Design review of a minibinder against a DnaA C-terminal domain protein

The target is the chromosomal replication initiator DnaA C-terminal domain-containing protein from Aurantimonas coralicida.

Target sequence: MNGPTIRCIQRETAIAFDVPLDAMTERGATRDLTRARHAAMYLARCLTNKSFPVVARCFGRDHATIMYGVDRVRHFHQRDPDFKRRINAAAEAVAKTVK

Starting binder sequence: NSLNPELNRELAELVEEALEAARREPGKFSPEFLEALRKIFRFERRNEFSEEVQRKVGHVYYAVKDDDDEMAVEILEELLELLRQ

This is the structural model for those sequences.
Amino acid sequence: MNGPTIRCIQRETAIAFDVPLDAMTERGATRDLTRARHAAMYLARCLTNKSFPVVARCFGRDHATIMYGVDRVRHFHQRDPDFKRRINAAAEAVAKTVK
Amino acid sequence: NSLNPELNRELAELVEEALEAARREPGKFSPEFLEALRKIFRFERRNEFSEEVQRKVGHVYYAVKDDDDEMAVEILEELLELLRQ
């Protein structure tokens, strides 16, 4: 089976973090919107075979921003139980859409 | 952190200045906040710091590019804690 699309990951992550889907591509955001966007970037890197440049285009960012987002996710996953719970829920929801 | 504790202390003072500027005009990258951040970026470029310090300063730079002042403040607080160890 083919893996999930980045669009699917963006949608399911927005739902899990209770943020608008537009947060995935908009500039300027609150901390909550930025954490959700970074979570989606991380999941796109983990759950697809897409390169950093491909992921970056889907988010409207340069690929260095994706690398920064992945680093922030690793930081919060270890330190923020609510973040850990939400990103895990997003990953599970994405997995269900592929099946 | 830096191999030179004096450099860590100097950078920590610049970070404190940036945090003070952010508190004076919260919710945005005020001109005073941006100037304080520029001092941090210049100081880090001109001196040798640990990989962890370098990474934190880089993350502040990307928070500015994302127009995310709250994330910049959060990372500056993390950086200050690292420098004070």

All structures and binding changes described here are computed predictions, and none has been checked by measurement.

If the starting binder receives L7N, H59W, D68E and E70D together, it is predicted to bind less strongly. In the starting design, L7 has no steady target contact, H59 rests against target Y68 and D71, D68 hydrogen-bonds to target T34, and E70 to the backbone of target R31. The mutant cannot be placed reliably on the target, and no single replacement can be blamed. The starting design remains the reference, the best design so far, from which each mutant is made and against which it is judged.

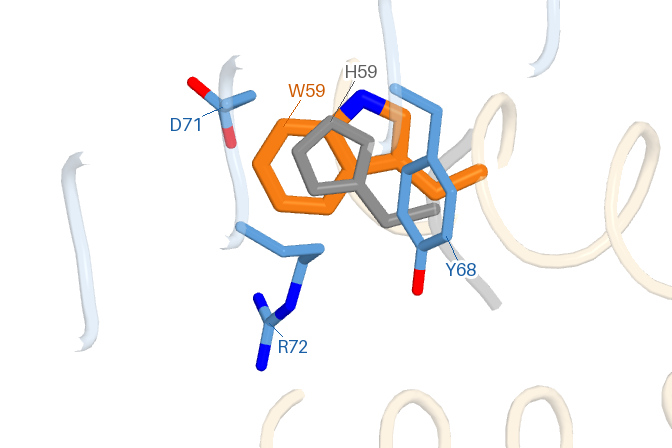
H59W near target Y68, D71 and R72, with the old side chain gray, the new one orange and target residues blue. Dashes in these pictures mark polar contacts in a single prediction; some don't hold up in repeat predictions, and the text doesn't count them.

With H59L alone, the binder is expected to grip the target worse. Leucine removes a flat, polar ring from helix 3, where it meets target Y68 and D71. A branched aliphatic group may suit that surface less well, though the mutant's position is too uncertain to confirm this.

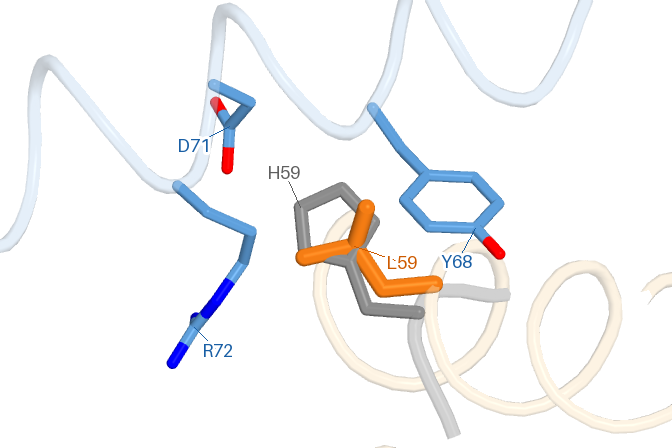
H59L beside target Y68, D71 and R72.

The loop replacement D67T strengthens predicted binding. The aspartate only grazes target G28, and threonine lightly brushes target R27, G28 and A29. The clearer changes are nearby, where binder D68 gains a salt bridge to target R37 and binder E70 settles against target T30. The benefit may therefore come from how the loop seats its neighbors. D67T is carried into the new reference.

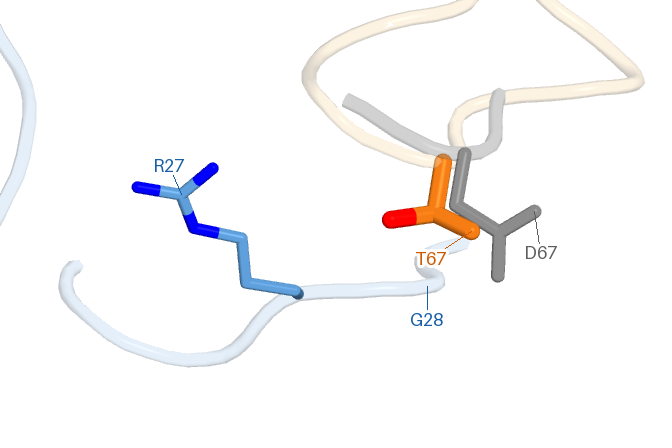
D67T near target R27 and G28.

E74M, in helix 4, is computed to be unfavorable. The glutamate lies against target R31 and F76 and forms a salt bridge with target R35. Methionine could supply packing but has no charge, so the missing salt bridge is a plausible cause, although there is no dependable structure of the mutant complex.

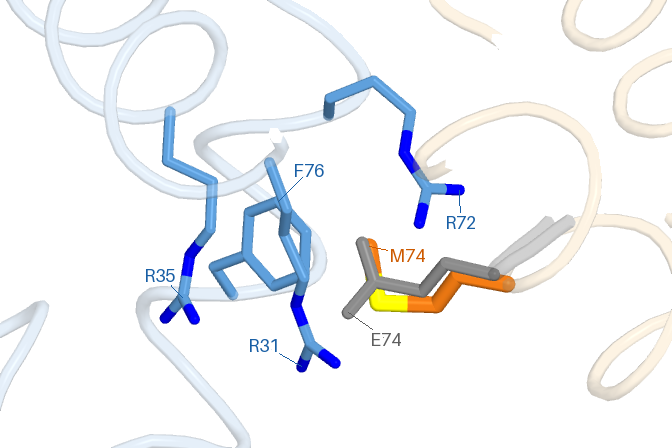
E74M with target R31, R35, R72 and F76.

Modeling suggests that the binder loses a great deal of affinity with E78Y. Further along helix 4, E78 pairs with target R72 and both touches and hydrogen-bonds to target H75. The tyrosine's contacts are unresolved, but a bulky neutral ring cannot reproduce the charge pairing.

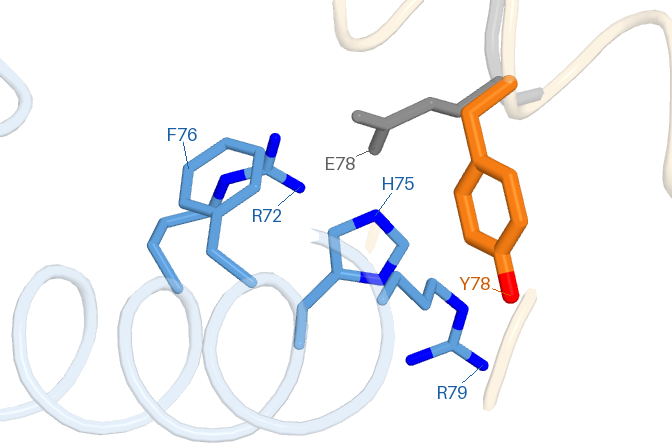
E78Y overlaid on the earlier design's pose, near target R72, H75, F76 and R79.

The predicted grip of the D68L mutant loosens sharply. In the reference, this loop aspartate sits against target T34, hydrogen-bonds to it and forms a salt bridge with target R37. Leucine's side chain can make neither polar interaction, which probably explains why no convincing bound arrangement emerges.

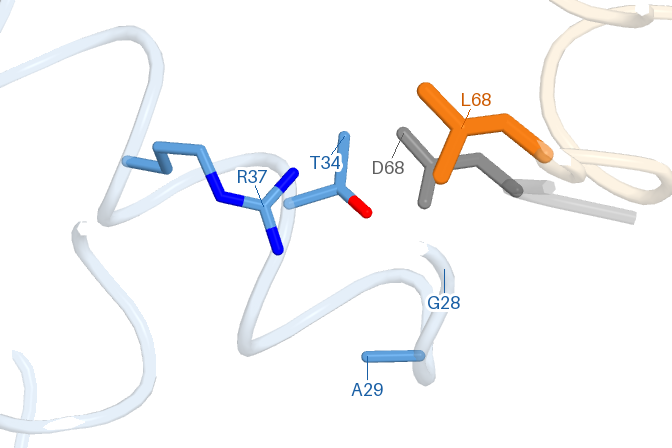
D68L with target G28, A29, T34 and R37.

If the binder takes K65Q, D68K, E70K and E78W together, it is expected to bind far less strongly. These remove the side chains that pair with target D62, R37 and R72, and put lysines near target R37 and R31. Lost salt bridges and added repulsion are likely causes, but the mutant has no trustworthy placement and the effects cannot be separated.

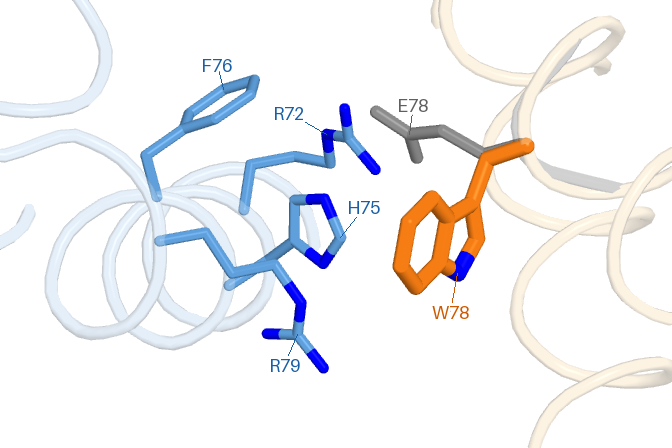
E78W overlaid on the earlier design's pose, near target R72, H75, F76 and R79.

With H59Y, the binder grips the target worse in the model. The reference histidine lies against target Y68, D71 and R72, while the tyrosine's contacts cannot be established. Keeping an aromatic ring is apparently not sufficient at this position.

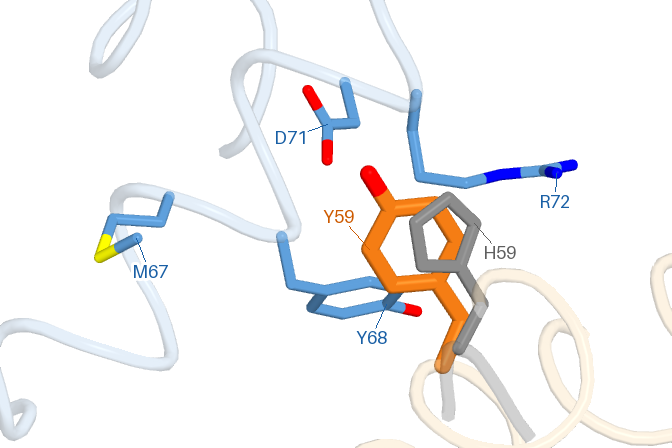
H59Y overlaid on the earlier design's pose, beside target M67, Y68, D71 and R72.

At the end of helix 3, D66W greatly weakens predicted binding. The aspartate forms salt bridges with target R27 and R61, and its backbone hydrogen-bonds to that of target G28. Tryptophan removes the charge and adds considerable bulk at a polar site. Either could matter, and the model leaves its position unsettled.

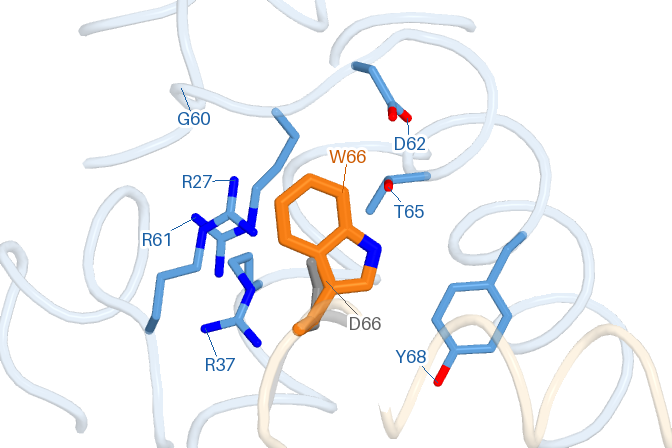
D66W overlaid on the earlier design's pose, among target residues including R27, R37, R61 and T65.

E78R is predicted to be strongly unfavorable. It puts a positive charge where glutamate engages target R72 and H75. No reliable complex results, but exchanging attraction to that arginine for repulsion is a reasonable explanation.

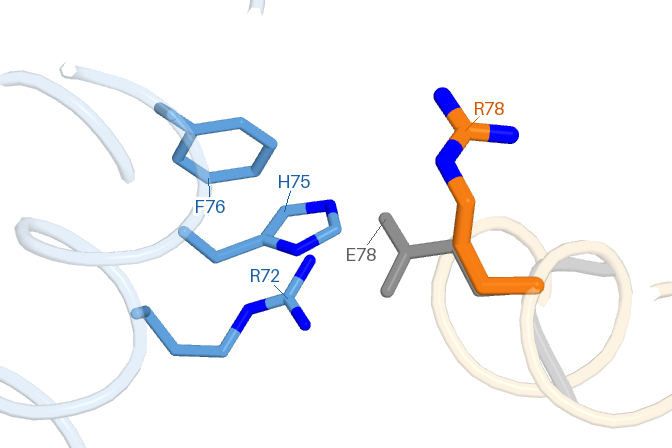
E78R overlaid on the earlier design's pose, near target R72, H75 and F76.

Modeling suggests that E78D costs the binder much of its affinity. Aspartate keeps the charge but is one methylene shorter, and the mutant's placement is uncertain. Taken with the tyrosine and arginine results, this implies that position 78 needs both a carboxylate and enough length to reach target R72 and H75.

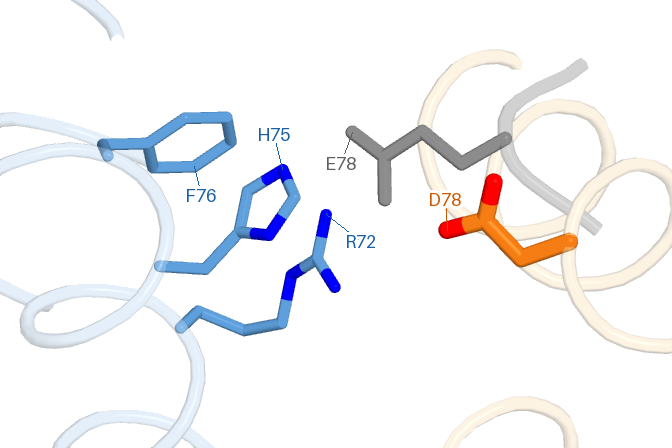
E78D with target R72, H75 and F76.

The modeled grip of the D66E mutant loosens greatly. Glutamate retains the charge that attracts target R27 and R61, yet no clear binding mode appears. The extra length may be hard to accommodate in this version of the interface, though the contacts do not show why. The reference still carries only D67T.

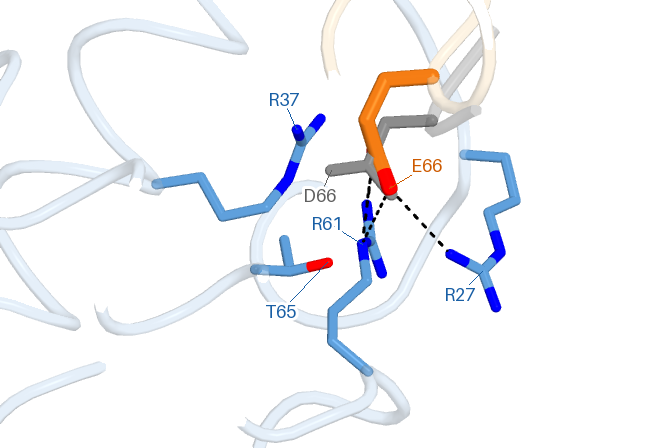
D66E with target R27, R37, R61 and T65.

If the binder is given M71E, it is predicted to bind more strongly. The methionine in helix 4 rests on target T34 and F76. Glutamate keeps the threonine contact, gives up the phenylalanine, and adds salt bridges to target R35 and R72. Pairing with these arginines appears to be worth more than the lost hydrophobic contact. M71E joins D67T in the reference.

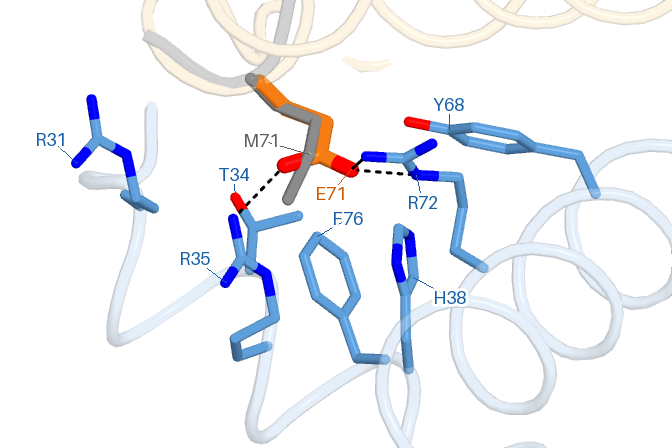
M71E among target residues including T34, R35, R72 and F76.

D66Q is computed to be highly unfavorable. The aspartate's salt bridge with target R61 becomes a neutral hydrogen bond, and the glutamine leans on target T65. Binder E70 also loses its packing against target R31. The new contacts seem a poor substitute for the charge pair.

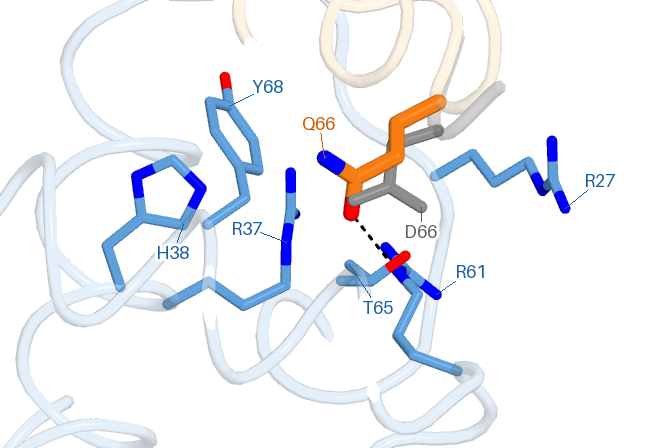
D66Q among target residues including R27, R37, R61 and T65.

The combination of E44K, H59W, Y62F and D68E strengthens predicted binding. Position 44, in helix 2, has no steady target contact before or after. In helix 3, W59 gives up the histidine's hydrogen bond to target D71 but covers target R72 as well as Y68 and D71, while F62 keeps the tyrosine's packing against target A64 and Y68. In the loop, E68 retains its contacts with target T34 and R37 and adds hydrogen bonds to target H38 and Y68. Binder E70 loses its packing against target R31.

The longer acid and broader ring are plausible contributors, but this mutant isolates neither. H59W and D68E were also in the unfavorable first mutant, so the accompanying residues evidently matter. All four replacements enter the reference.

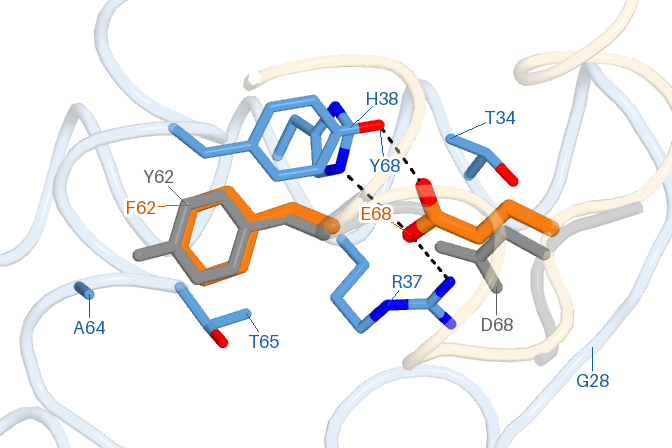
D68E and Y62F among target residues including T34, R37, H38, A64 and Y68.

D66E, made on this reference, is predicted to be favorable. Glutamate keeps the salt bridges to target R27 and R61, and trades packing against R61 for packing and a hydrogen bond with target T65. The same replacement was very damaging earlier. The intervening changes may have altered how this end of helix 3 sits, allowing the longer side chain to fit, but which of them matters is unknown. D66E is carried forward.

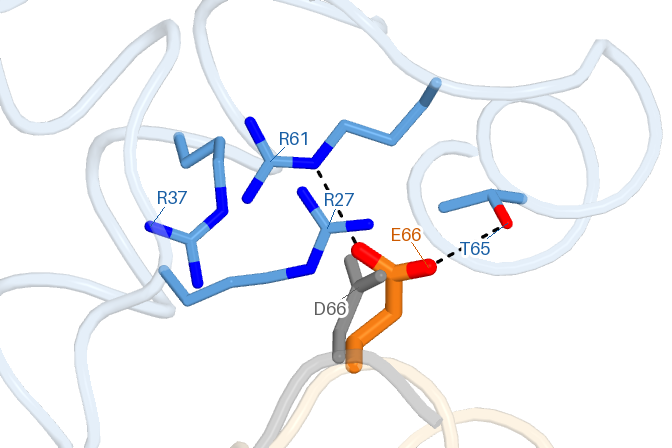
D66E beside target R27, R37, R61 and T65.

Modeling suggests a large loss of affinity upon the reversion E68D. The shorter aspartate touches and hydrogen-bonds to target T34 but loses the salt bridge to target R37 and the hydrogen bonds to target H38 and Y68. Binder E66 also loses its hydrogen bond to target T65, and binder D69 its packing against target A29. A new backbone hydrogen bond between binder E66 and target G28, and relief of the like-charge approach of binder K56 to target R72, apparently do not compensate. This isolates glutamate's length as important in the present design, and E68 stays.

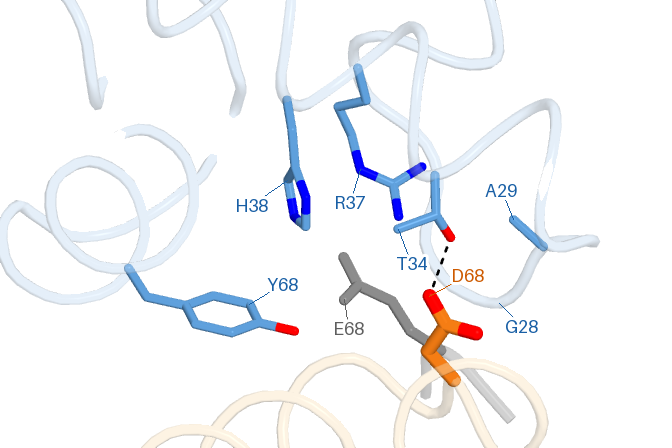
E68D with target G28, A29, T34, R37, H38 and Y68.

The predicted grip of the E70D mutant neither tightens nor loosens appreciably. Near the start of helix 4, either acid lies against target T30 and R31, hydrogen-bonds to the R31 backbone, and makes a backbone-to-backbone hydrogen bond with target A29. These contacts seem not to need the extra methylene. The reference keeps E70.

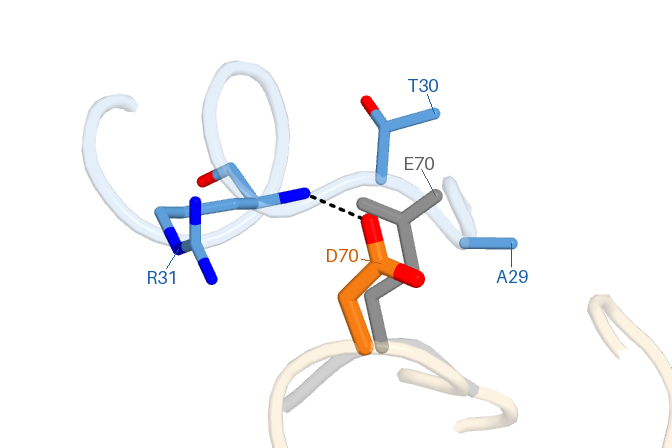
E70D with target A29, T30 and R31.

If the binder receives D69T, it is expected to bind about as strongly. The aspartate at the start of helix 4 rests on target A29 and shares a backbone hydrogen bond with it, whereas threonine only skims that residue. The contacts do not explain why this costs so little. The reference keeps D69.

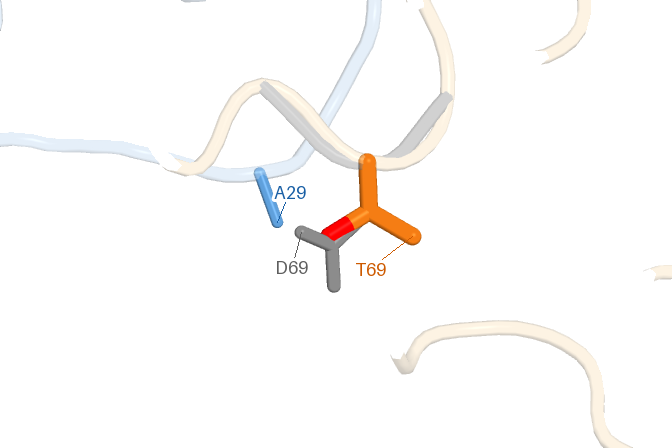
D69T next to target A29.

The best design overall carries E44K, H59W, Y62F, D66E, D67T, D68E and M71E. It is predicted to bind far better than the starting design, and its interface is modeled with confidence.

Final binder sequence: NSLNPELNRELAELVEEALEAARREPGKFSPEFLEALRKIFRFKRRNEFSEEVQRKVGWVYFAVKETEDEEAVEILEELLELLRQ

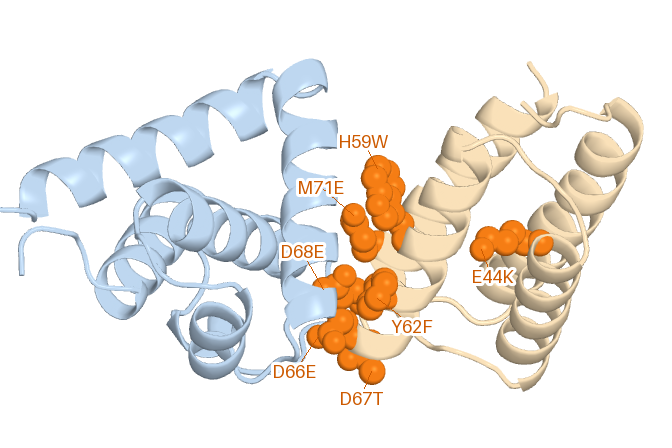
The final complex, with the target pale blue, the binder pale orange and side chains that differ from the start shown as orange spheres.

The predictions favor a binder that meets this arginine-rich surface with well-placed carboxylates. Binder E66 pairs with target R27 and R61, E68 with target R37, E71 with target R35 and R72, E74 with target R31 and R35, and E78 with target R72. Length matters along with charge. Glutamate is strongly preferred over aspartate at binder position 78 and, in the final setting, at 68. Position 66 favors an acid whose best length depends on the rest of the design, while position 70 accepts either acid.

Around these charges, the models favor threonine over aspartate at binder position 67 and tolerate either at 69. Binder W59 and F62 provide aromatic packing around target Y68, although neither was tested alone, and binder K65 supplies a positive partner for target D62. The predictions argue against neutral or positive replacements for the salt-bridging acids, and against leucine or tyrosine at position 59 in the settings tried. They also caution against treating aspartate and glutamate as interchangeable, or assuming that a replacement will behave the same way once its neighbors have changed.